A minibinder against coenzyme F420:L-glutamate ligase

This site on coenzyme F420:L-glutamate ligase from Bacillota poses a mixed chemical problem. Nonpolar side chains that favor burial lie among acidic groups and exposed backbone, which need either water or a polar partner. A binder, here a minibinder of 90 residues, has to accommodate both. All structures and changes in binding described here are predictions, not measurements.

Target sequence: MNDILNNIIARRSIRSYSTKQIPDVSLADLINAGIYAPSGGNSQSRIFTVLQKTNLLEDLNEAVKEAFLNMNVDKMTYKSKISGKQASIDPRYSFYYYAPTLIIVSNDRKYSNAMADCSVALENIFLVAHSLDLGSCWINQLAWFCDEPKVRMILTELGIPKNYIVCGSASIGYSSGNIPHARSKKEGTVDIIK

Starting binder sequence: GREVPLPDDLSGLAEAVQRDIDEQIRLARDPAEAAERLKVARQEWLDAVRRSDFPDKRHALGTVEVLFGFAIRRARVEAEKARRASGASS

This is the structural model for those sequences.
Amino acid sequence: MNDILNNIIARRSIRSYSTKQIPDVSLADLINAGIYAPSGGNSQSRIFTVLQKTNLLEDLNEAVKEAFLNMNVDKMTYKSKISGKQASIDPRYSFYYYAPTLIIVSNDRKYSNAMADCSVALENIFLVAHSLDLGSCWINQLAWFCDEPKVRMILTELGIPKNYIVCGSASIGYSSGNIPHARSKKEGTVDIIK
Amino acid sequence: GREVPLPDDLSGLAEAVQRDIDEQIRLARDPAEAAERLKVARQEWLDAVRRSDFPDKRHALGTVEVLFGFAIRRARVEAEKARRASGASS
Repeated sequence: MNDILNNIIARRSIRSYSTKQIPDVSLADLINAGIYAPSGGNSQSRIFTVLQKTNLLEDLNEAVKEAFLNMNVDKMTYKSKISGKQASIDPRYSFYYYAPTLIIVSNDRKYSNAMADCSVALENIFLVAHSLDLGSCWINQLAWFCDEPKVRMILTELGIPKNYIVCGSASIGYSSGNIPHARSKKEGTVDIIK
Repeated sequence: GREVPLPDDLSGLAEAVQRDIDEQIRLARDPAEAAERLKVARQEWLDAVRRSDFPDKRHALGTVEVLFGFAIRRARVEAEKARRASGASS
């Protein structure tokens, strides 16, 4: 099995991190991985915003907790949002799992391929992180709440344009917990037409 | 352009680049000047890597581009914030 496929198969989302910051060379490699992801029509309109300052991460966490507090729940509400709201009540809640690095990927809200372009970039980042012995995790809360008042205020201070949305984020850092168990693979998801 | 202290591996390069980024920001009077200083420094580092015997030049050039790109964007954001703050009372 080739090294790329081994890396894809072995990668797991990590939700417990040490406080040790990643090296600058590793950060550069992760961002290069994101930049070289394909884009629709070669738009290259993704913005990568990196947070490594604890006080900024904590401020963002409080804005996310407030967004959860104000979120209405009904029968159409996505399960992960409901679980997130319940978890956010804990004083120790961290939407980014206390990772020392958070990479926010944003794009123009009117661009039809915005989400796809950002998603392929994030996947490249996750695979490179694993190859560097770094843990990573897809973080959705900023995509859910990027237009909530306090969250948007912080995103504006970080330089994300008003017409941009967060499509996703990545927590990055050294793993400090047990490696998650592989989930079972769903059967019947492949059909080969020859 | 000025001579930059080019180390012999990628980790050393990233550290030296980041130290120079910090120094250029420290020397600037304001964020707009920081952005201009950082653009000049970026080119000096790129040229130094190109002239050198660095073992993996493509990777080294990519590292320089990414680290300075973040710093320049950050400086431009801070310059815009400063401009809005001085205009907010108008």

In the starting design, binder helix 3 runs from target D29, across A28, I31 and V50, to target E157, L158 and G159. Binder helix 1 places A14 against target D24 and V25. Every replacement is made in the binder, and each mutant is built on and compared with the running best, initially the starting design.

Predicted binding strength for the H59K/R74W mutant seems far lower than for the running best. Binder H59 originally hydrogen bonds to target D29, and binder R74 to the backbone of target L158. The mutant cannot be placed reliably on the target, and the loss cannot be divided between its two helix 3 replacements.

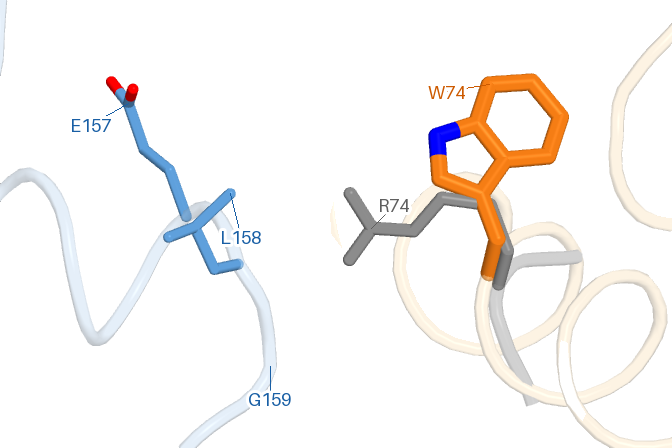
R74W beside target E157, L158 and G159, with the old side chain gray, the new one orange and target residues blue. Here and below, any dashes link polar atoms that lie close in one sampled model; the description keeps to bonds found in a majority of the models.

Mutant L10A shows a loss in computed affinity. Binder L10, on helix 1, only grazes target V25, and the alanine version has no dependable bound structure. So faint a contact does not explain the loss.

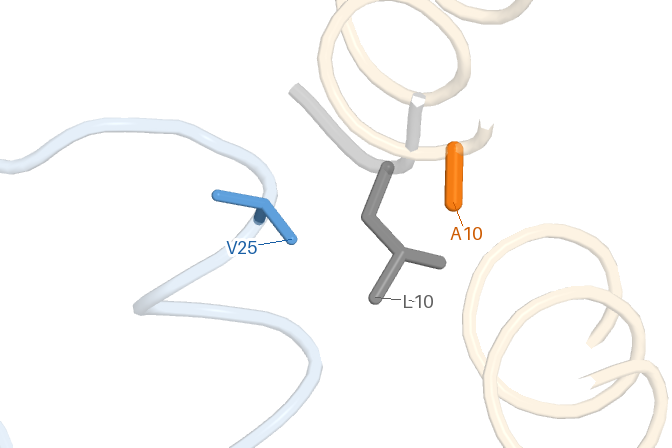
L10A laid onto the earlier design's pose, with target V25.

In the presence of R74F, modelled binding appears greatly diminished. Phenylalanine cannot supply the arginine's hydrogen bond to the backbone of target L158, and the mutant's position is uncertain. Together with the tryptophan mutant, this suggests that a rigid aromatic group is a poor substitute for a flexible cation here.

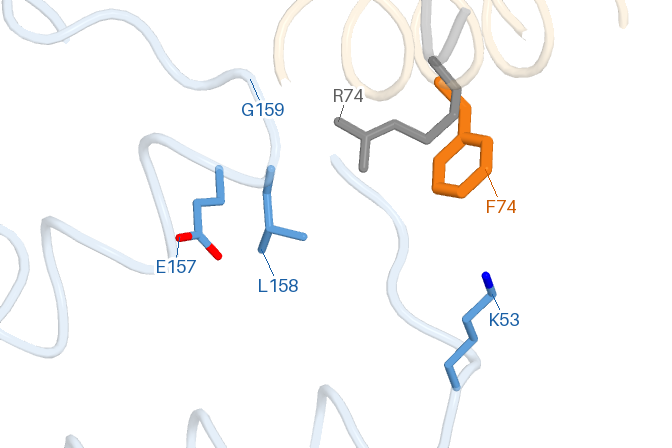
R74F with target K53, E157, L158 and G159.

With R73H, the binder is predicted to underperform the running best. Binder R73, on helix 3, lies against target I47 and hydrogen bonds to the backbone of target G159. No convincing complex emerges with histidine, which is probably too short to do both jobs.

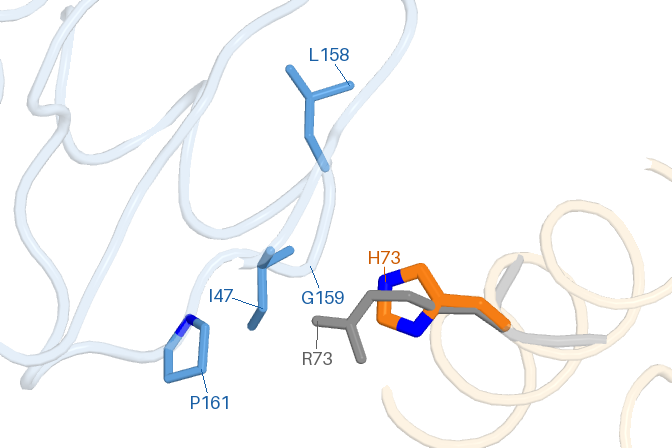
R73H with target I47, L158, G159 and P161.

Expected binding after G62Q is about the same. Glycine and glutamine at this helix 3 position both just brush target N32, so the added side chain seems to be tolerated without finding a useful partner. The running best keeps glycine.

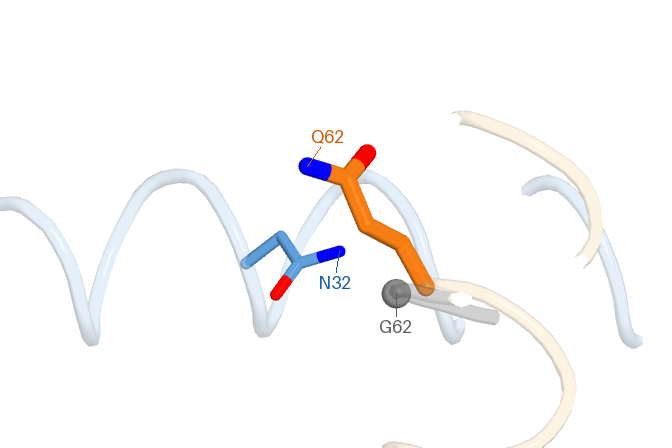
G62Q with target N32.

If we introduce L10F/K81Y, the prediction is much looser binding. Binder L10 hardly reaches target V25, whereas K81, on helix 3, rests against target E157 and forms a salt bridge with it. The mutant has no trustworthy placement. Losing the charge pair is a plausible cause, but the larger residue on helix 1 may also matter.

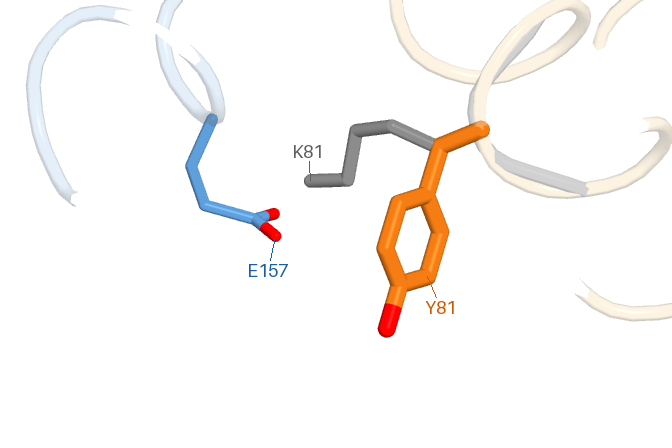
K81Y laid onto the earlier design's pose, with target E157.

Computed binding strength for the V66L mutant seems lower than for the running best. Binder V66, on helix 3, nestles against target A28 and I31, while the leucine version has no well-defined binding mode. Both residues are nonpolar, so the likely problem is shape: leucine reaches farther into a space where the helices already sit close.

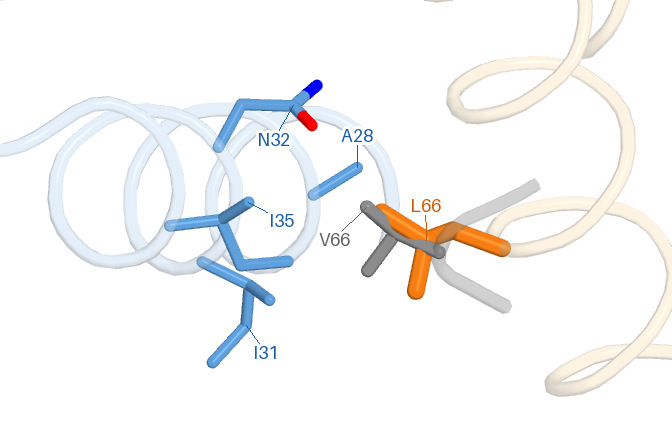
V66L with target A28, I31, N32 and I35.

Mutant V77K shows a large loss in predicted affinity. Binder V77, on helix 3, sits against target loop residue G159, and with lysine the complex is no longer reliably modelled. Glycine lets a partner come right up to the backbone, which probably leaves little room for a long, charged side chain.

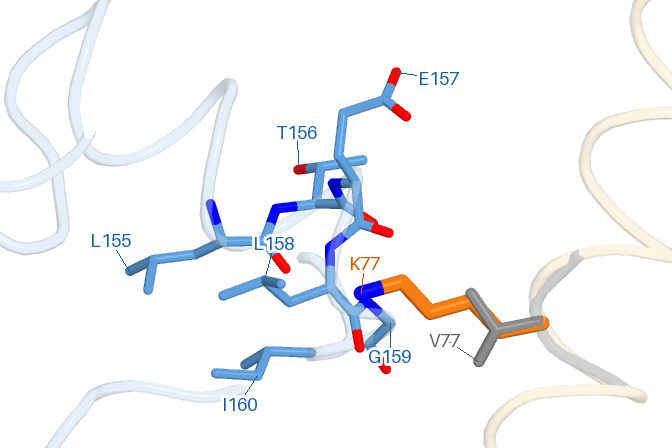
V77K laid onto the earlier design's pose, with target L155, T156, E157, L158, G159 and I160.

In the presence of Q18R, predicted binding appears enhanced. On helix 1, glutamine makes only glancing contact with target D24, whereas arginine forms a salt bridge with it. Greater reach and a positive charge apparently suit this carboxylate. Q18R is carried forward into the running best.

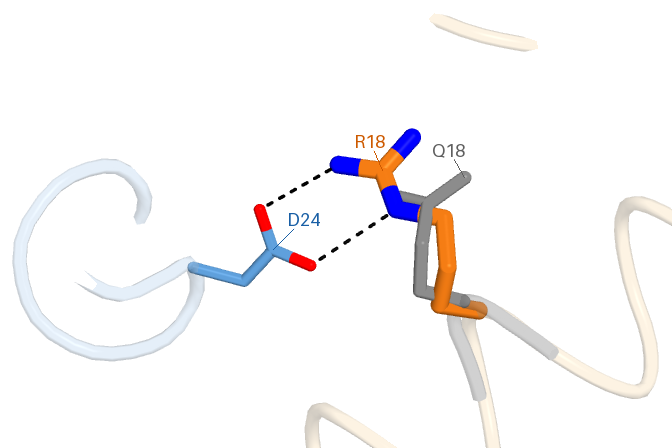
Q18R with target D24.

With H59K, the binder is expected to underperform the running best by a wide margin. Histidine both leans on target D29 and hydrogen bonds to it, and the lysine mutant finds no convincing position. Although lysine offers the aspartate an opposite charge, the compact ring and its hydrogen bond geometry seem to matter more.

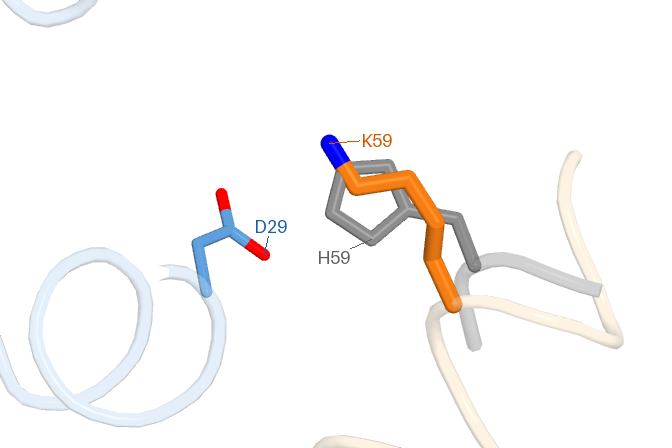
H59K with target D29.

Modelled binding after L67N/K81H is much weaker. On helix 3, binder L67 lightly touches target D24 and A28, and K81 pairs with target E157. The mutant's contacts cannot be assigned with confidence. Asparagine removes nonpolar surface, and histidine is shorter than lysine and mostly neutral, so either could contribute.

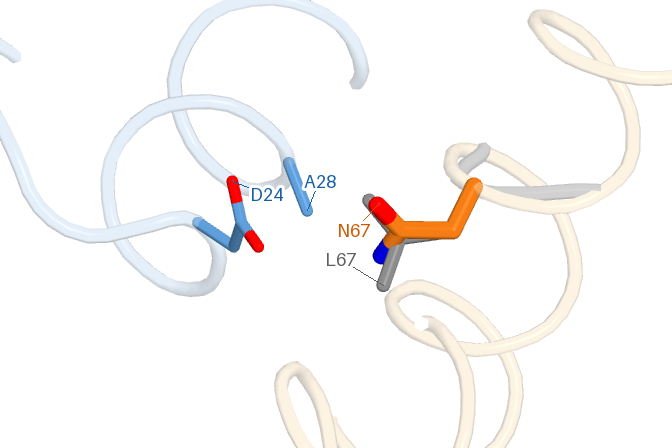
L67N laid onto the earlier design's pose, with target D24 and A28.

If we introduce R73M, we see looser computed binding. The arginine's contact with target I47 and its hydrogen bond to the G159 backbone both disappear, and methionine holds no consistent contact with the target. A long side chain alone seems insufficient without the hydrogen bond donor at its tip.

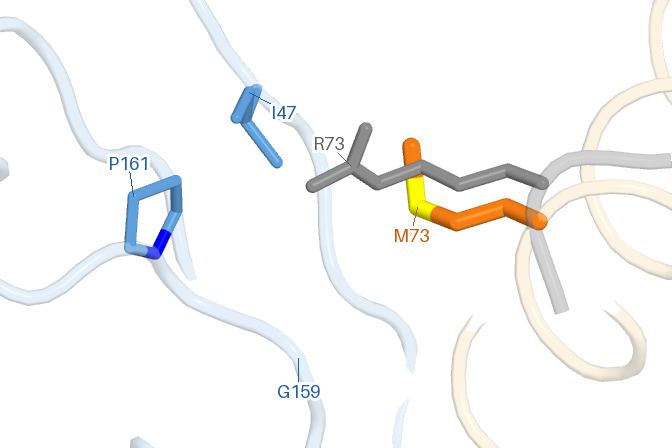
R73M with target I47, G159 and P161.

Predicted binding strength for V66L, now in a binder carrying R18, seems far lower than for the running best. Valine here contacts target A28, I31 and N32, and leucine again leaves the binder without a reliable placement. The repeat supports the inference that this space suits the smaller, beta-branched residue.

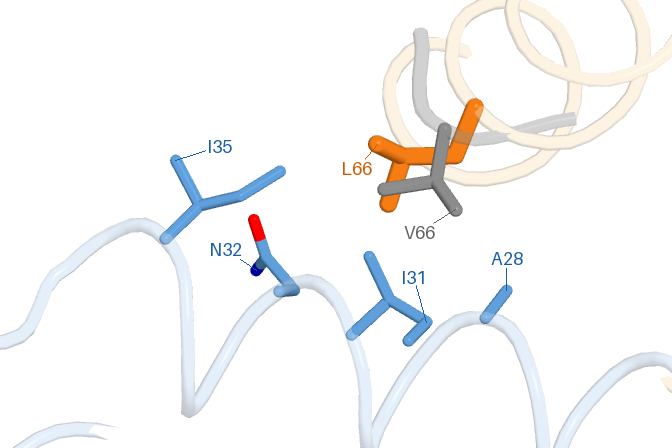
V66L with target A28, I31, N32 and I35.

Mutant L10A/T63I shows a large gain in predicted affinity. Binder A10 skims target V25 as leucine did, and I63, on helix 3, lies against target A28 as threonine did. Elsewhere, binder L67 now settles against target D24, and binder R74 against target L158. Isoleucine may cover the nonpolar alanine better than a residue bearing a hydroxyl, and L10A alone was unfavorable in the starting design. However, T63I is never tested alone, so the gain belongs to the pair. Both join the running best.

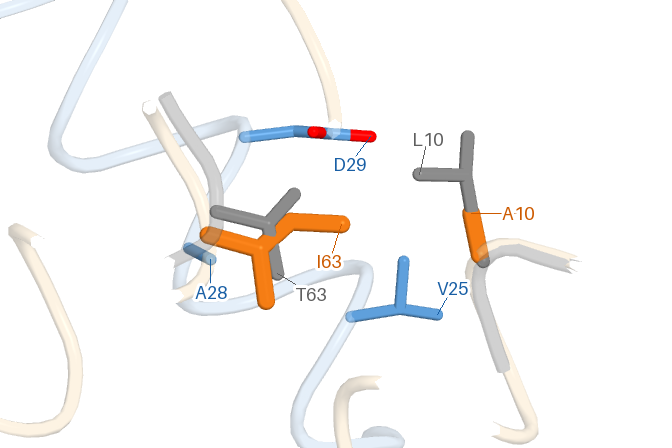
T63I and L10A with target V25, A28 and D29.

In the presence of R73E, modelled binding appears diminished. Glutamate keeps neither the contact with target I47 nor the hydrogen bond to the G159 backbone, and finds no stable alternative. It cannot donate to a backbone carbonyl, and its negative charge is probably unwelcome at an acidic site.

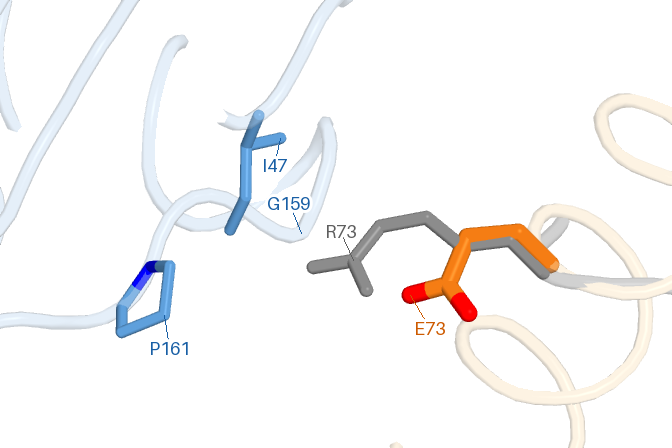
R73E with target I47, G159 and P161.

With F70L, the binder is predicted to outperform the running best. Phenylalanine on helix 3 contacts target I31 and V50, while leucine retains only V50. Binder V66 gains contact with target N32, binder L67 shifts from target D24 to A28, and a hydrogen bond from the binder G62 backbone to target N32 is lost. The smaller side chain may let the helix seat more comfortably, though these mixed changes do not fully explain the gain. F70L is kept.

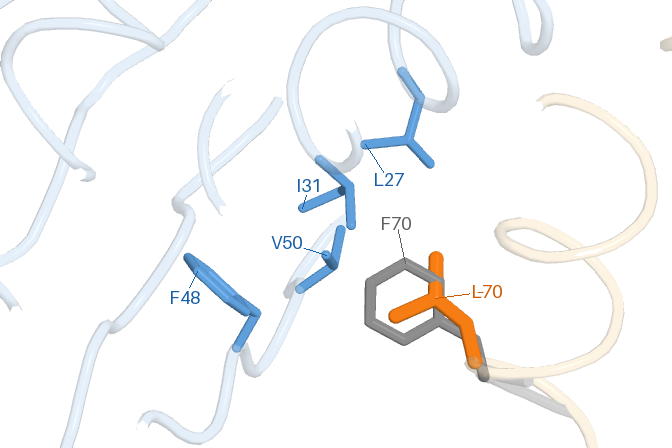
F70L with target L27, I31, F48 and V50.

The best design overall is L10A/Q18R/T63I/F70L. It is predicted to bind far better than the starting design, and its interface is modelled with confidence.

Final binder sequence: GREVPLPDDASGLAEAVRRDIDEQIRLARDPAEAAERLKVARQEWLDAVRRSDFPDKRHALGIVEVLFGLAIRRARVEAEKARRASGASS

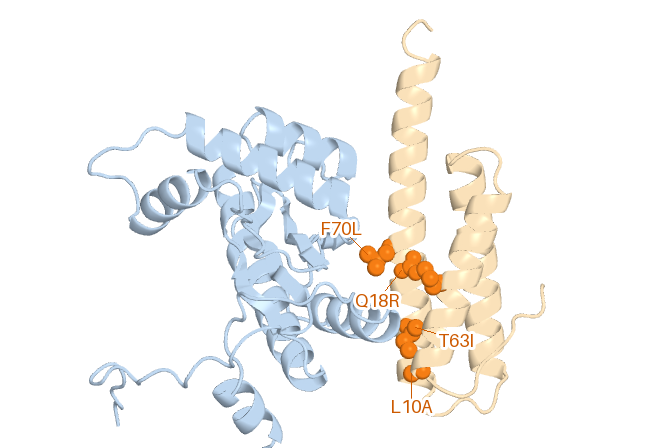
The whole final complex, with the target pale blue, the binder pale orange and the side chains that differ from the start as orange spheres.

For this target, the predictions favor a helix with a closely fitted aliphatic face. Binder I63 covers target V25 and A28, V66 meets A28, I31 and N32, L67 meets A28, L70 rests on V50, and V77 lies against G159. From helix 1, binder A14 adds contact with target D24 and V25. Size needs judging position by position: valine is preferred to leucine at 66, and leucine to phenylalanine at 70. The support for I63 and A10 comes only from their combination.

Around that face, the predictions favor specific polar partners: binder R18 for target D24, H59 for D29, and R73 for the G159 backbone, with R73 also lying against target I47. Binder K81 pairs with target E157, although its contribution is never isolated. Arginine is also preferred to an aromatic residue at binder position 74, even though it is not among the final design's main contacts. Positive charge appears useful only where its geometry fits, so the predictions argue against lysine at binder positions 59 and 77, as well as against histidine, methionine or glutamate at 73.